Nanobody variants against the bacterial small ribosomal subunit protein uS8

The target is bacterial ribosomal protein uS8: MTSDLIADMLTRLRNAARAGHESTEVRINNTCEKILNILKTEGFIEGFVVYKSESTRMAKVEMRYHLSQPAFSAIERVSKPGRRIYLPWKEIRPTRNNMGLSIFSTPKGVLSEKEAKFQHVGGEFLCRVY

The starting nanobody is: QVQLVESGGALVQPGGSLRLSCAASGFTVRDYRMRWYRQAPGKEREWVAGIFPGSDRTSYEDSVKGRFTISRDDARNTVYLQMNSLKPEDTAVYYCAAPEKTRIPGWPSKNYWGQGTQVTVSS

Structure prediction before any mutation:
């Protein structure tokens, strides 16, 4: 039983990418799904399909590869249930010279670093992808 | 015009071996991530193995790892799937897939598919 669905999802994505798998299945909540939407839009995954398995909400995530490498080289959980990390919008920095992506949970929704800065909102630093 | 033609499917006994072939035309297989999929009766099509472009890096679904080997013959523009230690659970139509050349970020990728070749493992 996992107490941090975001961390579990990110670990499964990382493992699937490392193994070169076509897809992976993850348990999700609303926040996980919003993270997956951002990853799809930014081109780090091909897409995903939400379904139910024995009353558990799941996603089948299709991994994306450019040539011989996964579309992301790293995916990191930042804020954790036992140690939350929050940033005001003024302290949000570009990830890897805008080559990567940081995702925040804000009062205006789950947003990328660029969207959070544009809307002048800070929030919980959920994860980082590059 | 892109075409993928699978062949080599047969009826084999458990523990046996088969080699499937996927002859491609209209593109160079070395430049693309070529994959094998399979579809058993009443089930969804599932990924089996892949070979990455420009290299010999391969990947496998967990249930076939160690038993199946994907390979590529650049001179014949053909992809193979060597299947050893076959089990009744491997019974399926096997398909070769190539990704569409042009992709739009954020949009679902498309595959070109072959017609499939039937593999049946039974005593």
């Amino acid at each position: 039983m996992t107490s941090d669905l975001i961390a579990d999802m990110l670990t499964r994505l990382r493992n699937a990418a490392r193994a070169g798998h076509e897809s992976t299945e993850v348990r999700i909540n609303n926040t996980c799904e919003k993270i997956l939407n951002i990853l799809k839009t930014e081109g780090f995954i091909e897409g995903f399909v939400v379904y139910k398995s024995e009353s558990t909400r799941m996603a089948k995530v299709e991994m994306r590869y450019h040539l011989s490498q996964p579309a992301f080289s790293a995916i990191e959980r930042v804020s954790k249930p036992g140690r939350r990390i929050y940033l005001p919008w003024k302290e949000i920095r570009p990830t890897r010279n805008n080559m990567g992506l940081s995702i925040f949970s804000t009062p205006k929704g789950v947003l990328s670093e660029k969207e959070a800065k544009f809307q002048h909102v800070g929030g919980e630093f959920l994860c980082r992808v590059y | 015009q892109v075409q993928l033609v699978e062949s080599g499917g047969a009826l084999v006994q458990p523990g046996g071996s088969l080699r499937l072939s996927c002859a491609a035309s209209g593109f160079t297989v070395r430049d693309y991530r070529m994959r094998w999929y399979r579809q058993a009766p009443g089930k969804e099509r599932e990924w089996v193995a892949g070979i990455f472009p420009g290299s010999d890096r391969t990947s496998y679904e967990d249930s076939v790892k160690g038993r199946f080997t994907i390979s590529r013959d650049d001179a014949r523009n053909t992809v193979y799937l060597q299947m050893n230690s076959l089990k009744p659970e491997d019974t399926a139509v096997y398909y070769c897939a190539a990704p569409e050349k042009t992709r739009i970020p954020g949009w679902p990728s498309k595959n070109y598919w072959g017609q499939g070749t039937q593999v049946t493992v039974s005593s």

Every structure and effect on binding described here comes from a model that predicts and assesses the complex, not from measurement.

The first variant makes the change Trp107Val in the binder's CDR3 (numbering is sequential along each chain), and it is predicted to strengthen binding. The tryptophan only grazes target Glu46, whereas the valine's backbone hydrogen bonds to target Arg64. Binder Ser109 also gains backbone and side-chain hydrogen bonds to Glu46, so removing the bulky ring may let the loop settle closer. This variant becomes the baseline.

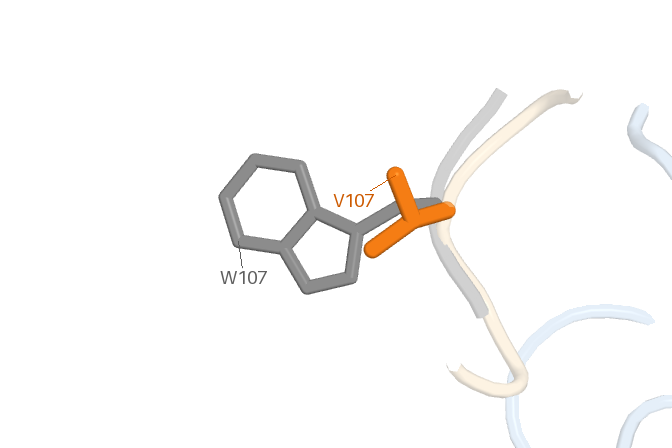
Trp107Val, with the old side chain in gray and the new one in orange; target residues, blue in close-ups, are too distant to appear here. The close-ups each come from a single predicted structure, whose polar contacts are dashed; the text goes by what most predictions agree on, which may be fewer bonds.

Arg33Glu and Arg35Gly together, in CDR1, make the nanobody far less likely to bind, by the model. In the baseline both arginines form salt bridges with target Glu22, and Arg33 also rests against target Tyr65. The model cannot place the variant reliably. Removing both positive charges and putting a negative one near Glu22 is a plausible cause, though the two changes cannot be separated.

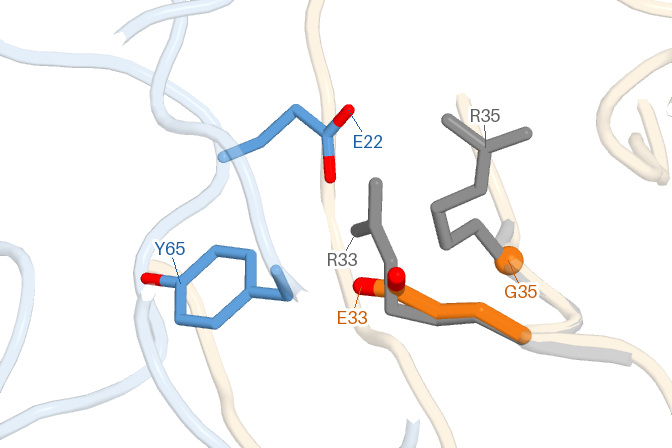
Arg33Glu and Arg35Gly, overlaid on the baseline pose, with target Glu22 and Tyr65.

Lys101Glu, in CDR3, is predicted to strengthen binding greatly. The lysine has no stable partner, while the glutamate hydrogen bonds to the backbone of target Leu67. A carboxylate can accept a hydrogen bond from a backbone NH, which lysine's side chain cannot. More of CDR3 engages too: the Thr102 backbone bonds to target Arg64, Pro105 lies against target Glu42, and Gly106 makes a backbone-to-backbone bond with target Thr41. Glu101 joins Val107 in the baseline.

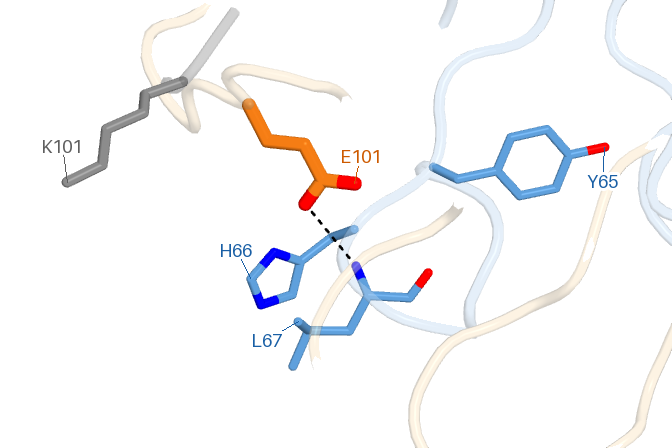
Lys101Glu beside target Tyr65, His66 and Leu67.

With Val107Ala, predicted binding is much weaker. Alanine keeps the backbone hydrogen bond to target Arg64, and the only bond lost runs from the backbone of binder Pro53 to target Ser68. Valine's branched side chain may help shape CDR3, but the contacts do not explain so large a drop.

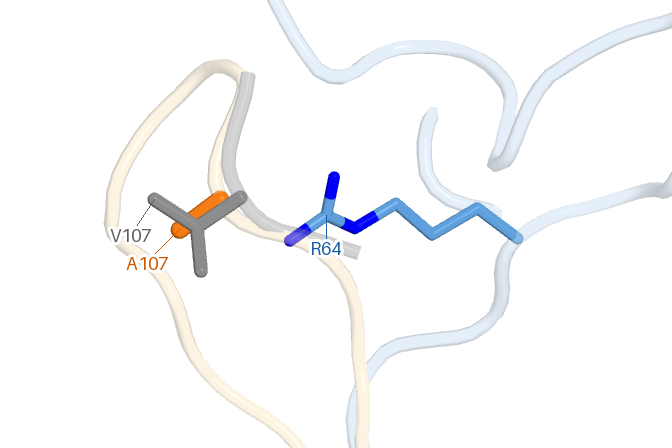
Val107Ala with target Arg64.

Pairing Pro105Val with Gly106Ala in CDR3 leaves the design far less likely to bind, according to the model. The original residues meet Glu42 and Thr41 on a target helix, and the variant has no dependable predicted arrangement. Proline restricts the backbone and glycine permits unusual angles, so replacing both may reshape this turn.

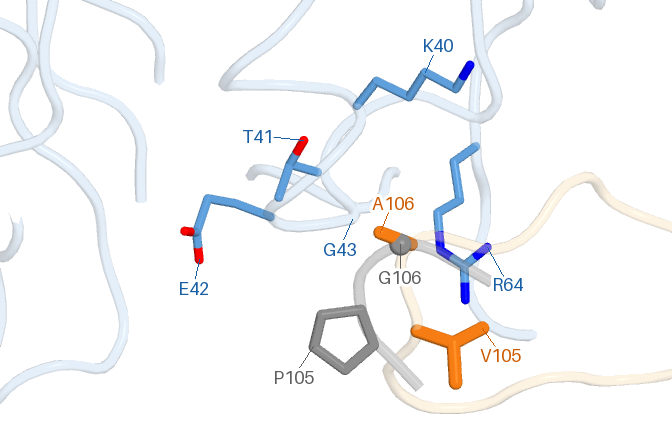
Pro105Val and Gly106Ala near target Lys40, Thr41, Glu42, Gly43 and Arg64.

Ser59Thr in CDR2, combined with Ser109Ile in CDR3, is predicted to weaken binding sharply. Ser59 sits against target Gly20 and hydrogen bonds to its backbone, while Ser109 bonds to target Glu46. The variant's position is too uncertain to read new contacts from. Isoleucine has no hydroxyl for Glu46, and threonine's extra methyl could crowd Gly20; either or both may be responsible.

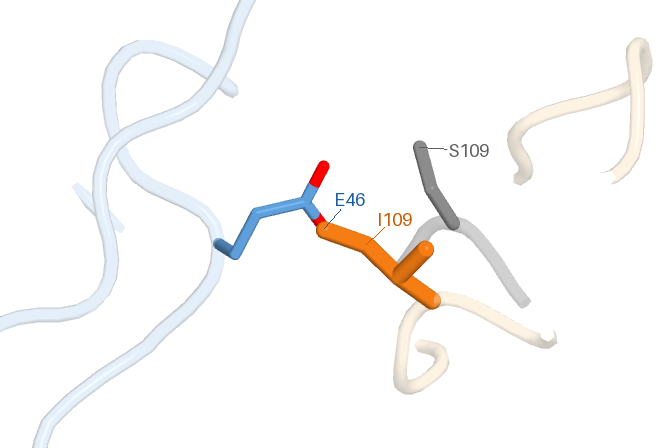
Ser109Ile, overlaid on the baseline pose, with target Glu46.

The model rates Arg57Pro, in CDR2, as much less likely to bind. Arginine donates a hydrogen bond to the backbone of target Arg18, whereas proline has no donor and makes no lasting contact. New contacts from binder Arg33 to the target Gly20 backbone and from binder Glu101 to target His66 apparently do not compensate.

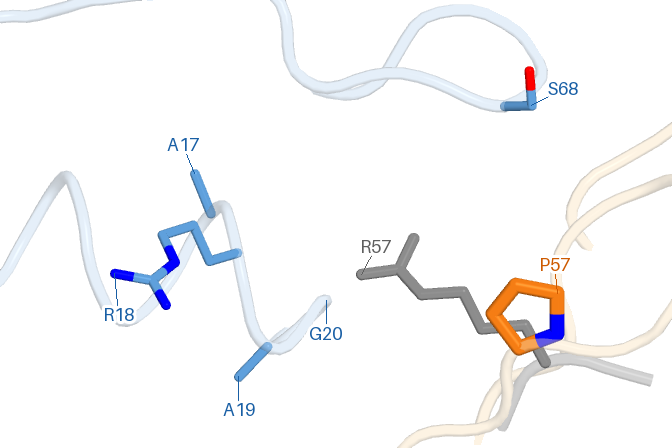
Arg57Pro with target Ala17 through Gly20 and Ser68.

Arg33Lys, in CDR1, weakens predicted binding severely. The arginine pairs with target Glu22 and leans on target Tyr65, and with lysine the model finds no convincing complex. Since the charge is preserved, this position probably depends on arginine's flat guanidinium group, which can engage a carboxylate while lying against an aromatic ring.

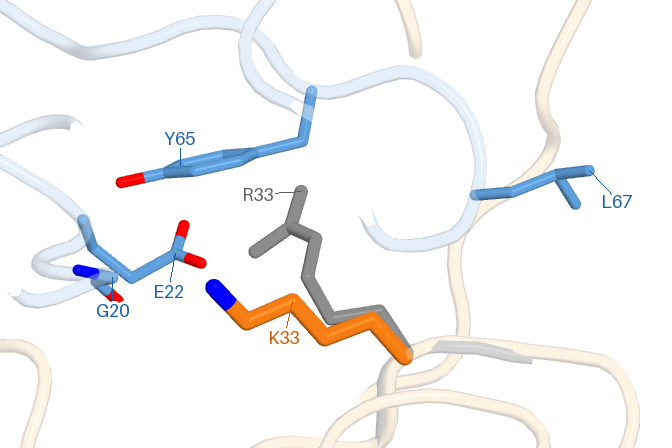
Arg33Lys, overlaid on the baseline pose, with target Gly20, Glu22, Tyr65 and Leu67.

A variant with Arg57Glu in CDR2 and Gly106Lys in CDR3 is far less likely to bind, by the model. The baseline residues bond to the backbones of target Arg18 and Thr41 respectively, and the variant cannot be positioned with confidence. Glutamate cannot replace arginine as a hydrogen bond donor, and lysine may be unwelcome near target Lys40, but neither effect is isolated.

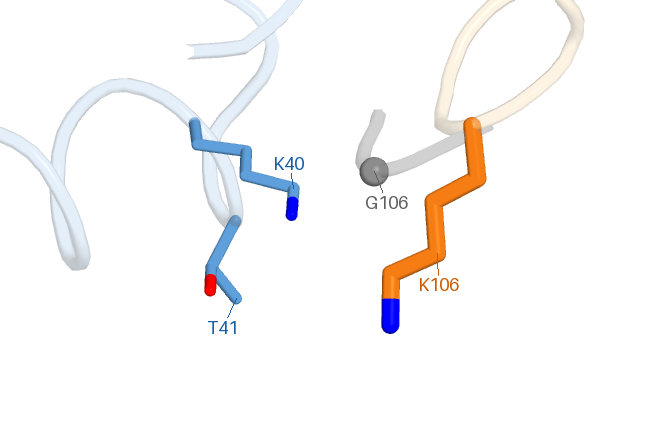
Gly106Lys beside target Lys40 and Thr41.

Combining Arg33Tyr in CDR1 with Pro108Gln in CDR3 is predicted to weaken binding greatly. Arg33 engages target Glu22 and Tyr65, while Pro108 only brushes target Glu46, and the modelled variant is too uncertain to show what replaces these contacts. Tyrosine cannot form the salt bridge, which fits the other results at position 33, although losing the proline could also loosen CDR3.

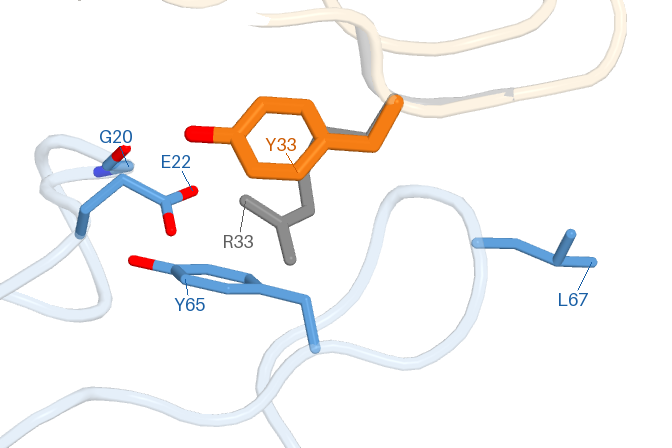
Arg33Tyr, overlaid on the baseline pose, with target Gly20, Glu22, Tyr65 and Leu67.

Pro99Lys with Gly106Asp, both in CDR3, is predicted to strengthen binding. Pro99 has no consistent contact, but Lys99 forms salt bridges with target Glu22 and Glu62, a good match for this acidic patch. Asp106 rests against target Thr41 in place of glycine's backbone bond, so glycine is not essential there. Binder Phe52 gains contact with target Leu67, as does binder Glu101 with target His66. A backbone bond to target Arg64 shifts from binder Thr102 to Pro105, and binder Pro53 loses its bond to target Ser68. The salt bridges are an appealing explanation, though the credit belongs to the two changes together. Both enter the baseline.

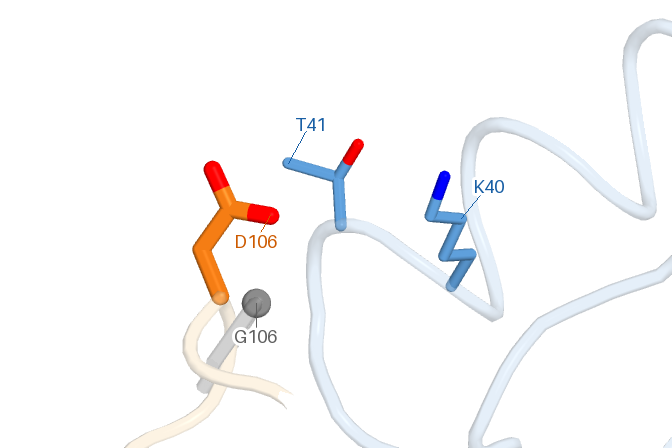
Gly106Asp beside target Lys40 and Thr41.

Arg103Gln, in CDR3, leaves predicted binding essentially unchanged. Both side chains lie against target His66, and glutamine adds a hydrogen bond to it. Binder Arg57 gains contact with target Ser68, while binder Pro105 loses its backbone bond to target Arg64. The positive charge at 103 seems dispensable, but the baseline keeps arginine.

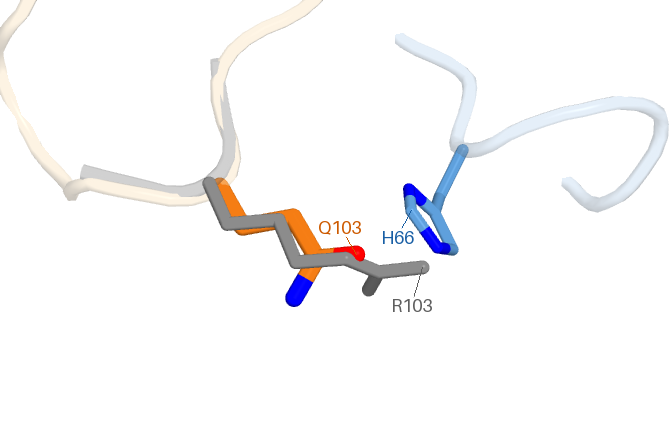
Arg103Gln with target His66.

With Phe52Asp in CDR2, the model considers the nanobody far less likely to bind. The phenyl ring spans target Gly20, Tyr65, Leu67 and Ser68, whereas aspartate touches and hydrogen bonds to Ser68 alone. Binder Ser55 also gains a bond to Ser68, and binder Asp106 loses touch with target Thr41. The new polar bonds appear to be a poor exchange for broad nonpolar contact.

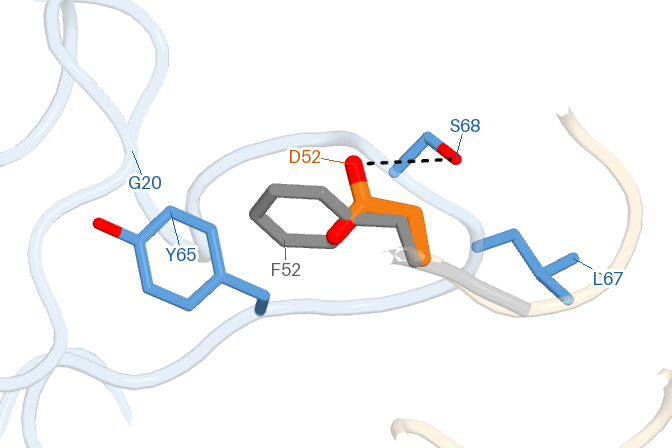
Phe52Asp with target Gly20, Tyr65, Leu67 and Ser68.

Phe52His and Arg57Pro, both in CDR2, make predicted binding much weaker. Histidine reaches target Tyr65 and Ser68 but no longer Gly20 or Leu67, and proline gives up arginine's bonds to the backbones of target Arg18 and Ser68. Binder Pro53, Tyr60 and Glu101 also lose contacts with target Leu67, His21 and His66, respectively. Arg57Pro is damaging alone on an earlier baseline, so histidine's share is unclear.

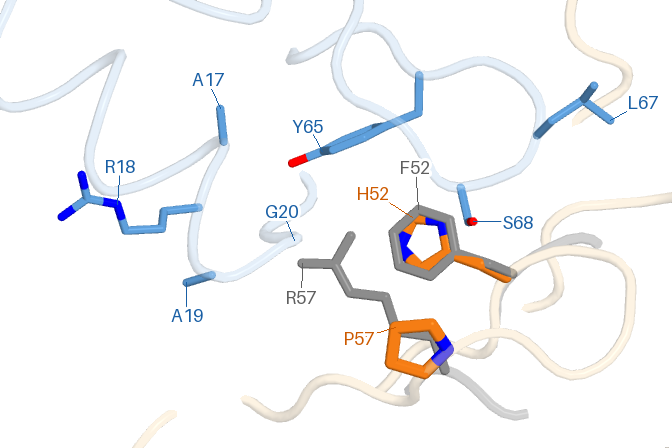
Phe52His and Arg57Pro with target Ala17 through Gly20, Tyr65, Leu67 and Ser68.

Lys99Pro plus Arg103Ala, in CDR3, gives a variant that is far less likely to bind, by the model. Neither new residue holds a contact, so the salt bridges to target Glu22 and Glu62 disappear, along with position 103's contact with target His66. Binder Phe52 also loses target Leu67, and binder Arg57 loses its bond to target Ser68. Because Asp106 is still present, this is consistent with Lys99 mattering, though shortening residue 103 may contribute.

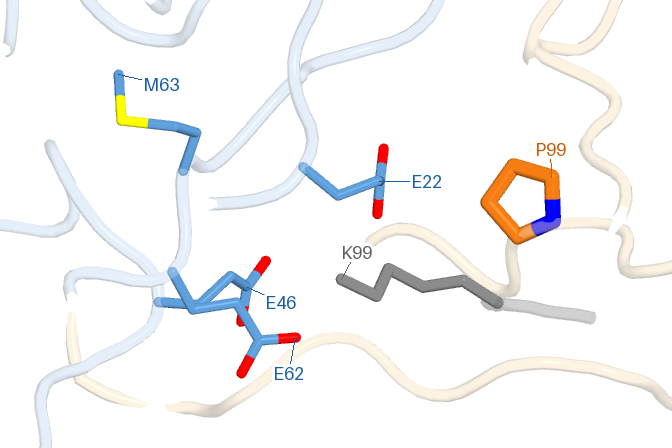
Lys99Pro with target Glu22, Glu46, Glu62 and Met63.

Asn111Leu, in CDR3, is predicted to weaken binding. Asparagine only skims target Glu62, and leucine finds no regular partner. Binder Phe52 loses contact with target Leu67, and the backbone bond to target Arg64 moves from binder Pro105 back to Thr102. A polar residue may better suit the edge of the acidic patch, but the contacts give no clear reason.

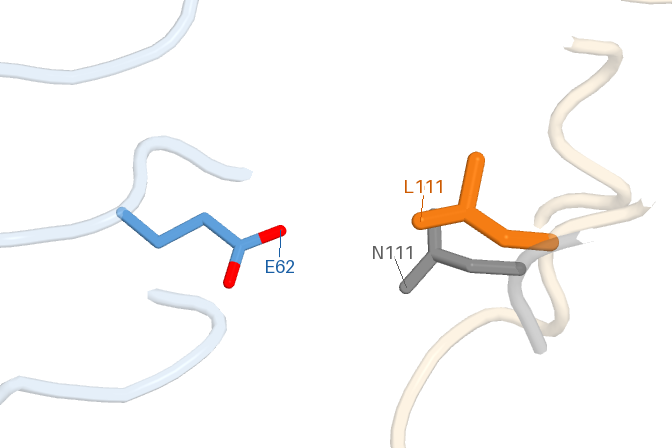
Asn111Leu with target Glu62.

The best-ranked design carries Pro99Lys, Lys101Glu, Gly106Asp and Trp107Val. The model places it confidently and finds it far more likely to bind than the starting nanobody. Its sequence is: QVQLVESGGALVQPGGSLRLSCAASGFTVRDYRMRWYRQAPGKEREWVAGIFPGSDRTSYEDSVKGRFTISRDDARNTVYLQMNSLKPEDTAVYYCAAKEETRIPDVPSKNYWGQGTQVTVSS

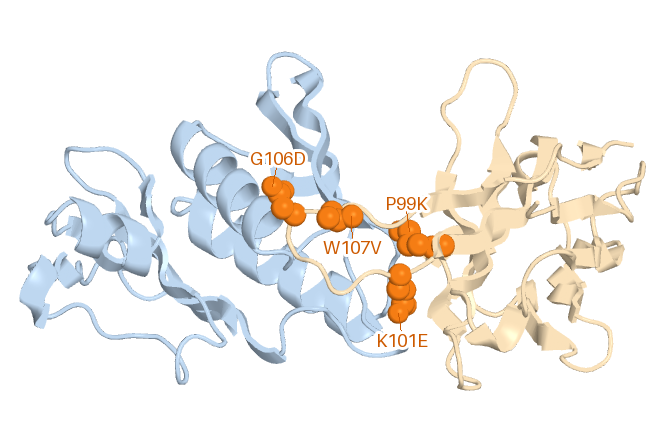
The whole final complex, with the target in pale blue, the binder in pale orange and the side chains that differ from the start as orange spheres.

For this target, the predictions favor positive charge around target Glu22 and Glu62. Binder Arg33, Arg35 and Lys99 all pair with Glu22, and Lys99 also reaches Glu62. Position 33 appears to need arginine specifically. The framework adds support, with binder Tyr37, Trp47 and Tyr60 meeting the target loop at His21 and Glu22. In CDR2, the model prefers a nonpolar aromatic ring at 52, between target Gly20 and the loop from Tyr65 to Ser68, and hydrogen bond donors for the target backbone, supplied by Arg57 and probably Ser59.

In CDR3, the predictions favor glutamate at 101 for the backbone of target Leu67, and valine over either tryptophan or alanine at 107, where the binder's backbone meets target Arg64. Binder Pro105 and Ser109, facing target Glu42 and Glu46, look worth keeping, although each is changed only as part of a pair. Position 103 accepts arginine or glutamine, and 106 accepts aspartate alongside Lys99. The changes to avoid, by the model, are stripping positive charge from around target Glu22, trading the ring at 52 for a small acidic group, and placing proline at 57 or leucine at 111.